Target, antibiotic biosynthesis monooxygenase from Pseudomonas: MTSFEEFRATSHELLKELDAATIKMMMLVSAKEVSGPFWEDAAQRHHDAVDAWHSFLNIPTDFAANSPLP

Starting antibody Fv, with heavy (HC) and light (LC) chains each numbered sequentially: VH: EVQLVESGGGLVQPGGSLRLSCAASGFTFSSYSMNWVRQAPGKGLEWVSWIRGSGISIYYADSVKGRFTISRDNAKNSLSLQMNSLRDEDTAVYYCARGGGRTSFGVMDVWGQGTTVTVSS VL: DIQMTQSPSSVSASVGDRVTITCRASQGLYGFLAWYQQKPGKAPKFLIYAYSIRASGVPSRFSGSGSGTDFTLTISSLQPEDFATYYCLQIRSKPYTFGGGTKVEIK

Folding the sequences together gives this model.
Amino acid sequence: MTSFEEFRATSHELLKELDAATIKMMMLVSAKEVSGPFWEDAAQRHHDAVDAWHSFLNIPTDFAANSPLP
Amino acid sequence: EVQLVESGGGLVQPGGSLRLSCAASGFTFSSYSMNWVRQAPGKGLEWVSWIRGSGISIYYADSVKGRFTISRDNAKNSLSLQMNSLRDEDTAVYYCARGGGRTSFGVMDVWGQGTTVTVSS
Amino acid sequence: DIQMTQSPSSVSASVGDRVTITCRASQGLYGFLAWYQQKPGKAPKFLIYAYSIRASGVPSRFSGSGSGTDFTLTISSLQPEDFATYYCLQIRSKPYTFGGGTKVEIK
Repeated sequence: MTSFEEFRATSHELLKELDAATIKMMMLVSAKEVSGPFWEDAAQRHHDAVDAWHSFLNIPTDFAANSPLP
Repeated sequence: EVQLVESGGGLVQPGGSLRLSCAASGFTFSSYSMNWVRQAPGKGLEWVSWIRGSGISIYYADSVKGRFTISRDNAKNSLSLQMNSLRDEDTAVYYCARGGGRTSFGVMDVWGQGTTVTVSS
Repeated sequence: DIQMTQSPSSVSASVGDRVTITCRASQGLYGFLAWYQQKPGKAPKFLIYAYSIRASGVPSRFSGSGSGTDFTLTISSLQPEDFATYYCLQIRSKPYTFGGGTKVEIK
């Protein structure tokens, strides 16, 4: 496995989840179900998917460089 | 100050039940996923369960699935673990741990000091 | 499920030594790995996330490295307070899984 193949596979997995989370929220908006536990779960799922994607993009690609999160 | 305090541990016979609680303070509880992690005497850490901040989405380790139920009461800032059909191998210190709500990487950044469960015939 | 193999299970070392602990995952983590320190009778302490980024307040002698399936925690100059058990944790996917732990003991 190359590092590009791993990057591509991970990208697809994370973007698929982000897409699914986005679709779930859109379905709830269309159904006018924008409050309560199911809405909160969908919003948190979407937030988690965005965080996973941002974390993935910020994974160090140069292993000689280490820096703490701000 | 962010704090997690577990309670409800004790001695129980095989086949018995216990309910663990974790009281959270110092942060917006409903915005964070929560975890249970256990550690058998002299052994390593084992992840047990996870629940999203909403209380809707839940995952379990295979070793406890069907026997343990994680839940949360966001109005009371309380996490719970209902443990049924307990076995000798469930003997451990049980920790609650705050998960990945505001942390980008899903890590368990804050832990309680644990509560001990002993399952003994 | 992702299995984590951590080695060594224990190491005896002196203050000032360089200590290296490794974790191998059964599949690629793309850096979704954390390290924890645990002292006897205490809850684990969060050390490193994203395989190489130190948590706030963690001394610079702790460093993480690795890629794909192979990850390393290094303590560049062991201090008396570093005698503890260290765990890796994969957070790539649920169920989350810990390595078996590495006990760092005084020689």

Every structure here, and every rise, fall or lack of change in binding, is computed rather than measured.

## Round 1: HC 54, LC 29 and 92

The swaps are HC S54R, LC L29Y and LC R92L. HC S54 hydrogen-bonds to target D41, LC L29 grazes target E6, and LC R92 forms a salt bridge with target E13.

Computed binding goes up, and this variant becomes the parent, the design on which further swaps are made. HC R54 pairs with target E40, LC Y29 brushes target E6 and T10, and LC L92 trades the salt bridge for packing against target T10 and L14. The new charge pair or the packing may help, but their effects cannot be separated.

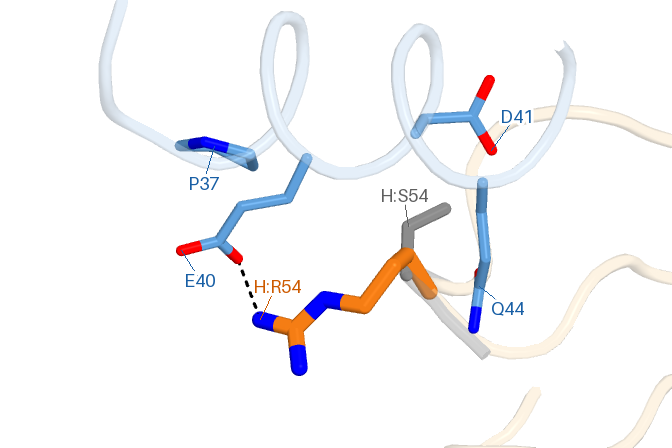
HC S54R, with the old side chain gray, the new one orange, and target P37, E40, D41 and Q44 blue. The close-ups each come from a single predicted structure, whose polar contacts are dashed; only those that persist from model to model count as bonds in the text.

## Round 2: HC 52, LC 50 and 51

HC R52D comes with LC A50M and Y51L. HC R52 forms salt bridges with target D41 and D48. Both LC residues rest against target I59, and LC Y51 hydrogen-bonds to the backbone of target P60.

Computed binding goes down sharply, so the parent stays. No reliable pose emerges, but an aspartate facing two carboxylates would plausibly be repelled.

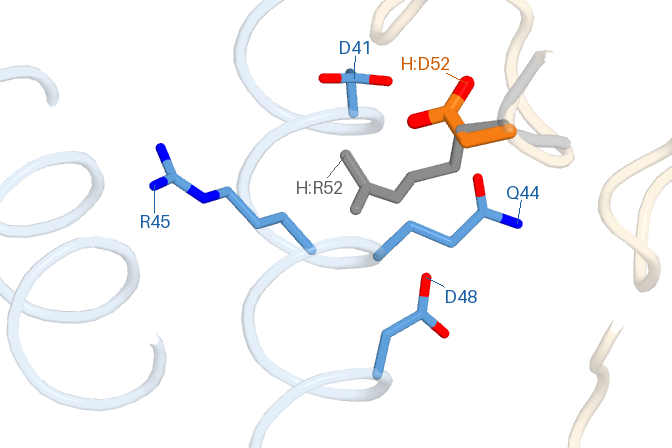
HC R52D overlaid on the parent's pose, with target D41, Q44, R45 and D48.

## Round 3: HC 52, LC 92

HC R52S replaces the same bridging arginine, while LC L92W enlarges the leucine lying against target T10 and L14.

The pair sends computed binding far down and leaves the pose uncertain. Serine is short and neutral, so lost salt bridges are a likely cost, though the tryptophan may also crowd the helix.

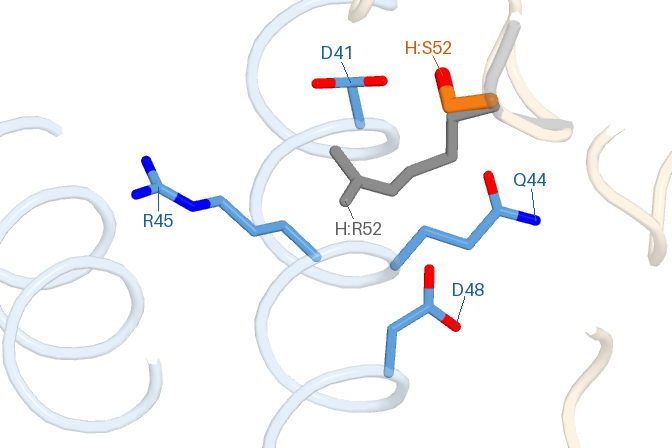
HC R52S overlaid on the parent's pose, near target D41 and D48.

## Round 4: HC 56 and 101, LC 31

This round combines HC I56Y, HC G101H and LC G31M. HC I56 sits against target P37, F38 and D41; the glycines just reach target D51 and I59, respectively.

Computed binding drops steeply, with no dependable placement of the antibody. Each swap adds bulk, and replacing glycine restricts the backbone, so the loops may no longer fit.

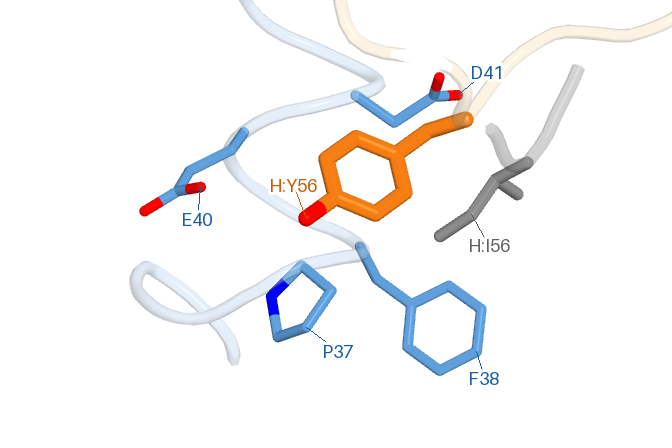
HC I56Y beside target P37, F38, E40 and D41.

## Round 5: HC 52, LC 32 and 92

HC R52K alters the partner of target D41 and D48. LC F32W and L92D change residues that both touch target T10 and L14, with LC F32 also meeting target A52 and F56.

A large fall in computed binding follows, and the new contacts are unresolved. Lysine keeps the charge but may not span both acids, while aspartate probably suits target L14 poorly.

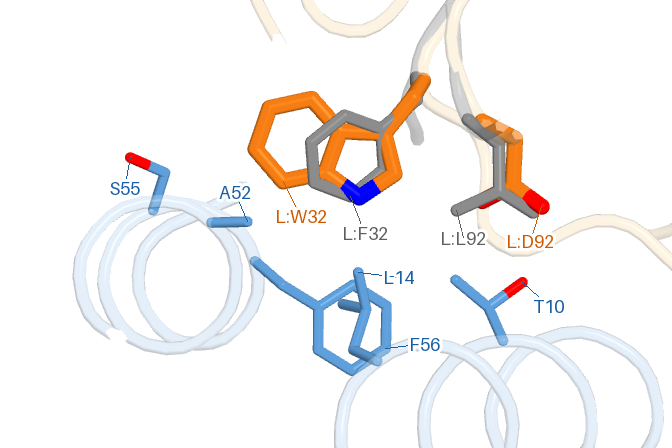
LC F32W and L92D overlaid on the parent's pose, with target T10, L14, A52 and F56.

## Round 6: HC 54, LC 29

HC R54S and LC Y29L restore two starting residues. The arginine pairs with target E40, and the tyrosine skims target E6 and T10.

Computed binding goes down a long way. The pose shifts: HC S54 regains its hydrogen bond to target D41, but LC L29 has no steady contact, and LC Y30 loses its backbone bond to target T10 and its packing with I59 and T61. Tyrosine at LC 29 may help position its loop, although neither swap is isolated.

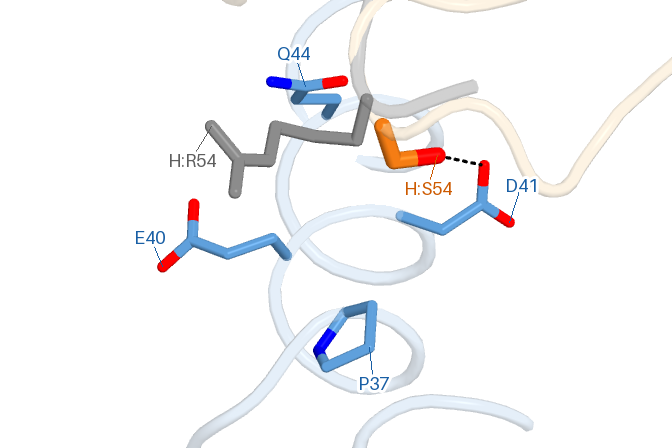
HC R54S with target P37, E40, D41 and Q44.

## Round 7: HC 53 and 103, LC 30

HC G53A and T103A change residues in light contact with target Q44 and D51, respectively. LC Y30W replaces a ring that nestles among target residues including F7, F56 and I59 and hydrogen-bonds to the target P60 backbone.

Together they push computed binding down heavily. LC W30 reaches target F63 but loses I59 and the P60 bond, and neither alanine holds a contact. HC R54 also loses its backbone bond to target Q44, so missing hydrogen bonds may explain the cost.

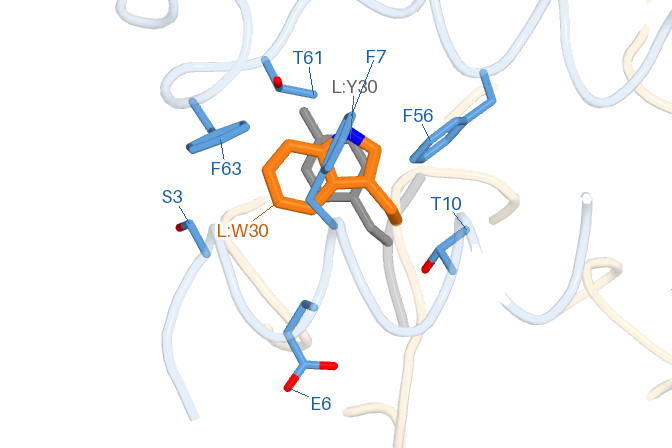
LC Y30W among target E6, F7, T10, F56 and F63.

## Round 8: HC 54, 56 and 105

HC R54G, I56V and F105I all shrink side chains. The arginine pairs with target E40, the isoleucine covers target P37, F38 and D41, and the phenylalanine meets target S55 and I59.

Computed binding goes down, though less steeply than in round 7. HC V56 keeps its partners, whereas HC G54 only grazes target P37 and HC I105 makes no lasting contact, making those two swaps the likelier causes.

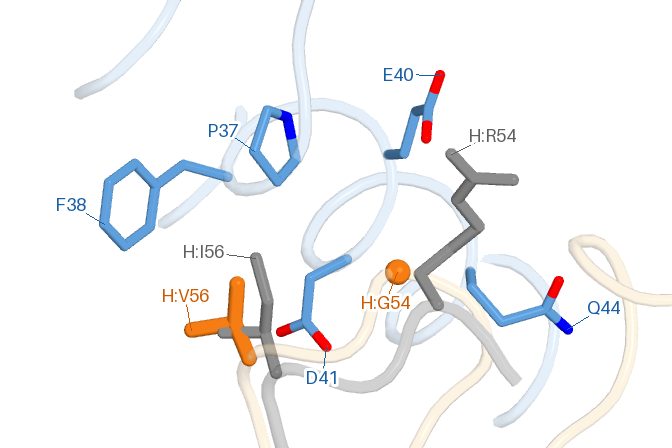
HC I56V and R54G with target P37, F38, E40 and D41.

## Round 9: HC 30, LC 92

HC S30I is paired with LC L92I. The serine's backbone hydrogen-bonds to target Q44, and the leucine touches target T10 and L14.

Computed binding ends up far below the parent's. Branching near the backbone may disturb either loop, but without a trustworthy pose the contacts offer no explanation.

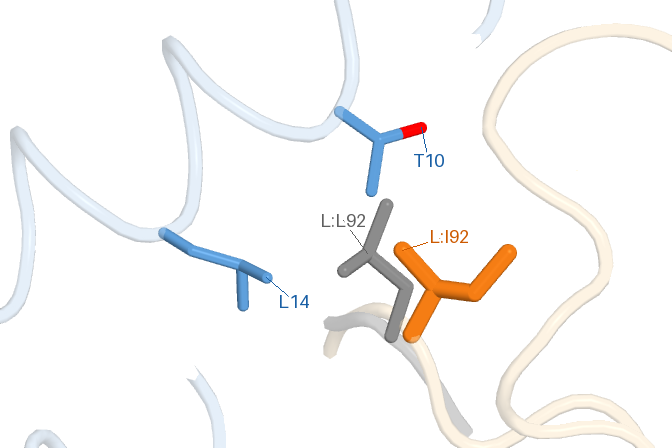
LC L92I beside target T10 and L14.

## Round 10: HC 57 and 102, LC 92

Here the swaps are HC S57R, HC R102H and LC L92W. HC S57 hydrogen-bonds to target D41 through both backbone and side chain, HC R102 leans on target D51, and LC L92 on target T10 and L14.

Computed binding goes down markedly, and the pose is unsettled. Despite its complementary charge, arginine may be too long for HC 57, though the other swaps could be responsible.

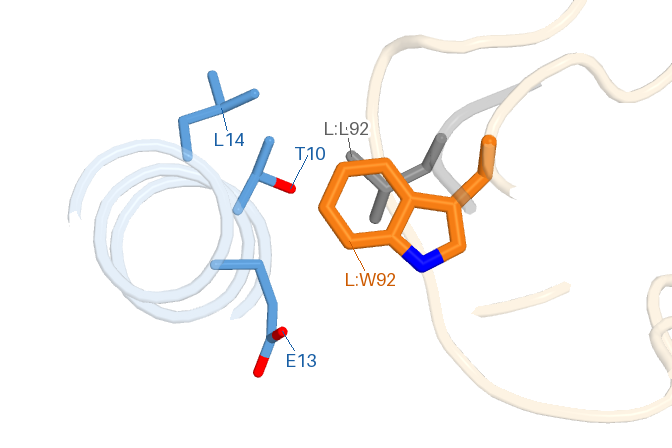
LC L92W with target T10, E13 and L14.

## Round 11: HC 57, LC 28

HC S57D changes that same partner of target D41, and LC G28L replaces a glycine at the edge of target E6 and A9.

The loss in computed binding is large. No clear pose is predicted, but a carboxylate beside target D41 would probably turn a hydrogen bond into repulsion.

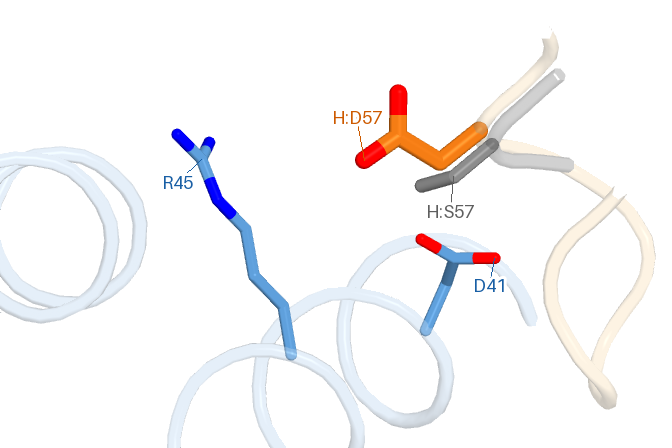
HC S57D near target D41 and R45.

## Round 12: HC 30 and 52

HC S30K and R52N replace the serine whose backbone bonds to target Q44 and the arginine bridging target D41 and D48.

Computed binding goes far down, with the complex poorly defined. Every variant lacking HC R52 fares this way, suggesting that its broad, charged tip matters, although it is never swapped alone.

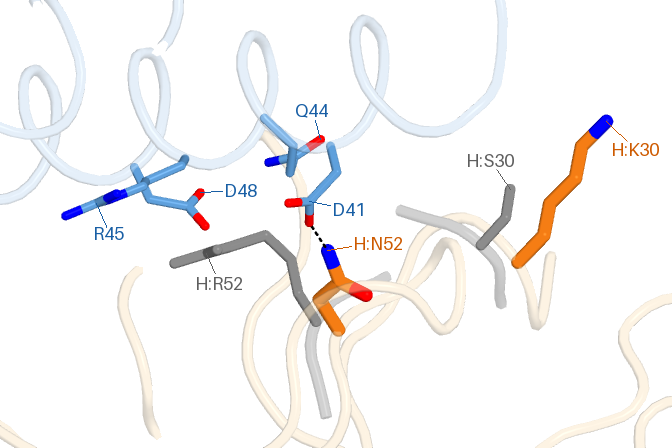
HC R52N and S30K with target D41, Q44, R45 and D48.

## Round 13: HC 30, LC 28 and 32

HC S30Y, LC G28F and LC F32W each introduce a large ring. HC S30 bonds to target Q44, LC G28 brushes target E6 and A9, and LC F32 lies against target T10, L14, A52 and F56.

These swaps take computed binding down sharply. The pose cannot be trusted, so crowding is only a plausible guess.

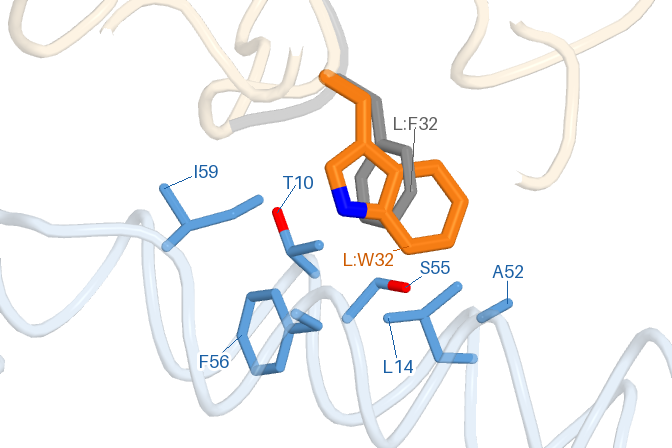
LC F32W among target T10, L14, A52 and F56.

## Round 14: HC 56 and 105, LC 32

HC I56V, HC F105W and LC F32N alter the packing at target P37 and F38, at S55 and I59, and at L14 and F56, respectively.

Computed binding falls a long way, with no convincing pose. Valine keeps its contacts in round 8, so suspicion rests on the larger tryptophan or on polar asparagine facing a hydrophobic patch.

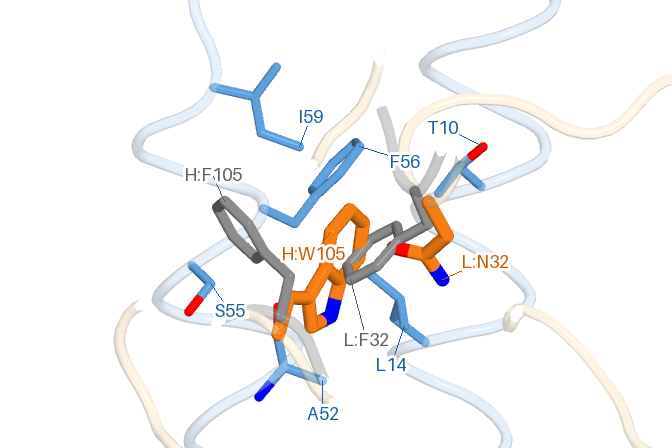
HC F105W and LC F32N with target L14, S55, F56 and I59.

## Round 15: HC 53 and 54, LC 51

HC G53E and R54K accompany LC Y51W. The glycine grazes target Q44, the arginine pairs with target E40, and the tyrosine touches target I59 and bonds to the P60 backbone.

Computed binding goes down steeply, and the contacts cannot be assigned. Glutamate may be repelled by this acidic helix, and tryptophan lacks tyrosine's hydroxyl.

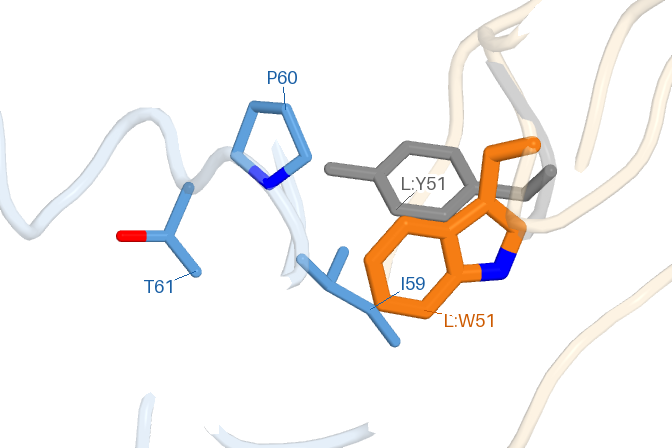
LC Y51W overlaid on the parent's pose, with target I59, P60 and T61.

## Round 16: HC 54 and 103

HC R54S and T103P replace the salt-bridge partner of target E40 and a threonine just reaching target D51.

Computed binding goes up, making this the new parent. HC S54 hydrogen-bonds to target D41, and the HC P103 backbone to target S55. HC R102 gains contact with target H54, and HC F105 with target D48 and D51. Proline may hold the loop in a favorable shape. The E40 salt bridge appears dispensable, which points toward LC Y29L as the cost in round 6.

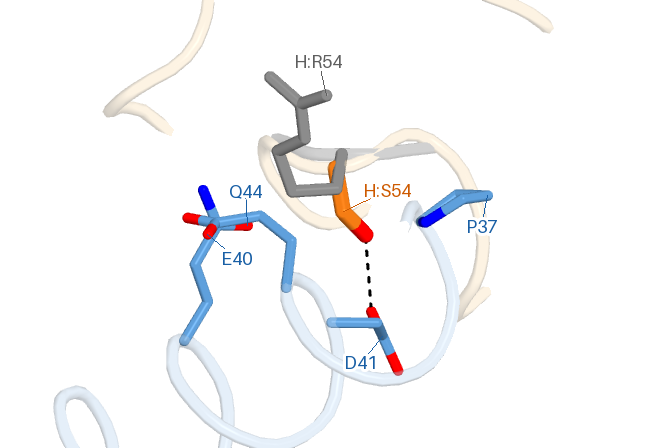
HC R54S beside target P37, E40, D41 and Q44.

## Round 17: HC 57 and 104, LC 92

HC S57T and S104F join LC L92R. In this parent, HC S57 bonds to target D41, HC S104 skims target S55, and LC L92 touches target T10.

The combination moves computed binding up, and all three swaps are kept. HC T57 retains the side-chain bond to target D41 but not the backbone one, HC F104 covers target S55 and I59, and LC R92 recovers its salt bridge with target E13. These gains probably outweigh LC Y30's lost hydrogen bonds to target T10 and D62.

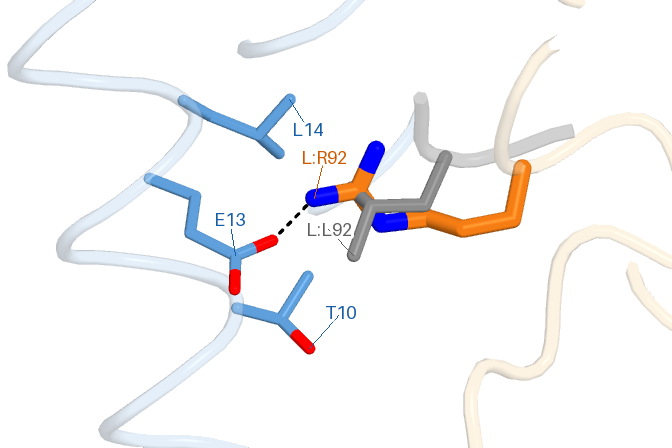
LC L92R with target T10, E13 and L14.

## What the predictions favor

Round 17 gives the best design, with computed binding far above the start. It differs from the start by HC S57T, T103P and S104F, and LC L29Y.

Final sequence: VH: EVQLVESGGGLVQPGGSLRLSCAASGFTFSSYSMNWVRQAPGKGLEWVSWIRGSGITIYYADSVKGRFTISRDNAKNSLSLQMNSLRDEDTAVYYCARGGGRPFFGVMDVWGQGTTVTVSS VL: DIQMTQSPSSVSASVGDRVTITCRASQGYYGFLAWYQQKPGKAPKFLIYAYSIRASGVPSRFSGSGSGTDFTLTISSLQPEDFATYYCLQIRSKPYTFGGGTKVEIK

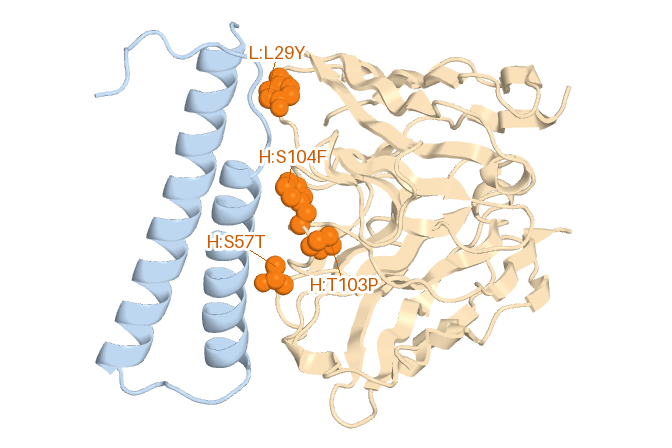
The final complex, with the target pale blue, the binder pale orange, and side chains that differ from the start as orange spheres.

Along the target's acidic helix, the predictions favor arginine at HC 52 to bridge target D41 and D48, small hydroxyl side chains at HC 54 and 57, and an aliphatic residue at HC 56. The backbones of HC 30, 53 and 54 hold target Q44.

Further along, they favor proline at HC 103 and aromatic packing: HC F104 and F105 across target D48 to I59, LC F32 against target L14 and F56, and LC Y51 at target I59 and P60. LC Y29 bonds through its backbone to target E6, and LC R92 pairs with target E13, although leucine there also appears in improved designs.

They disfavor replacing HC R52, placing acids near target D41, and enlarging the interface's glycines or existing rings. Because the swaps come in groups, each single-position preference remains an inference.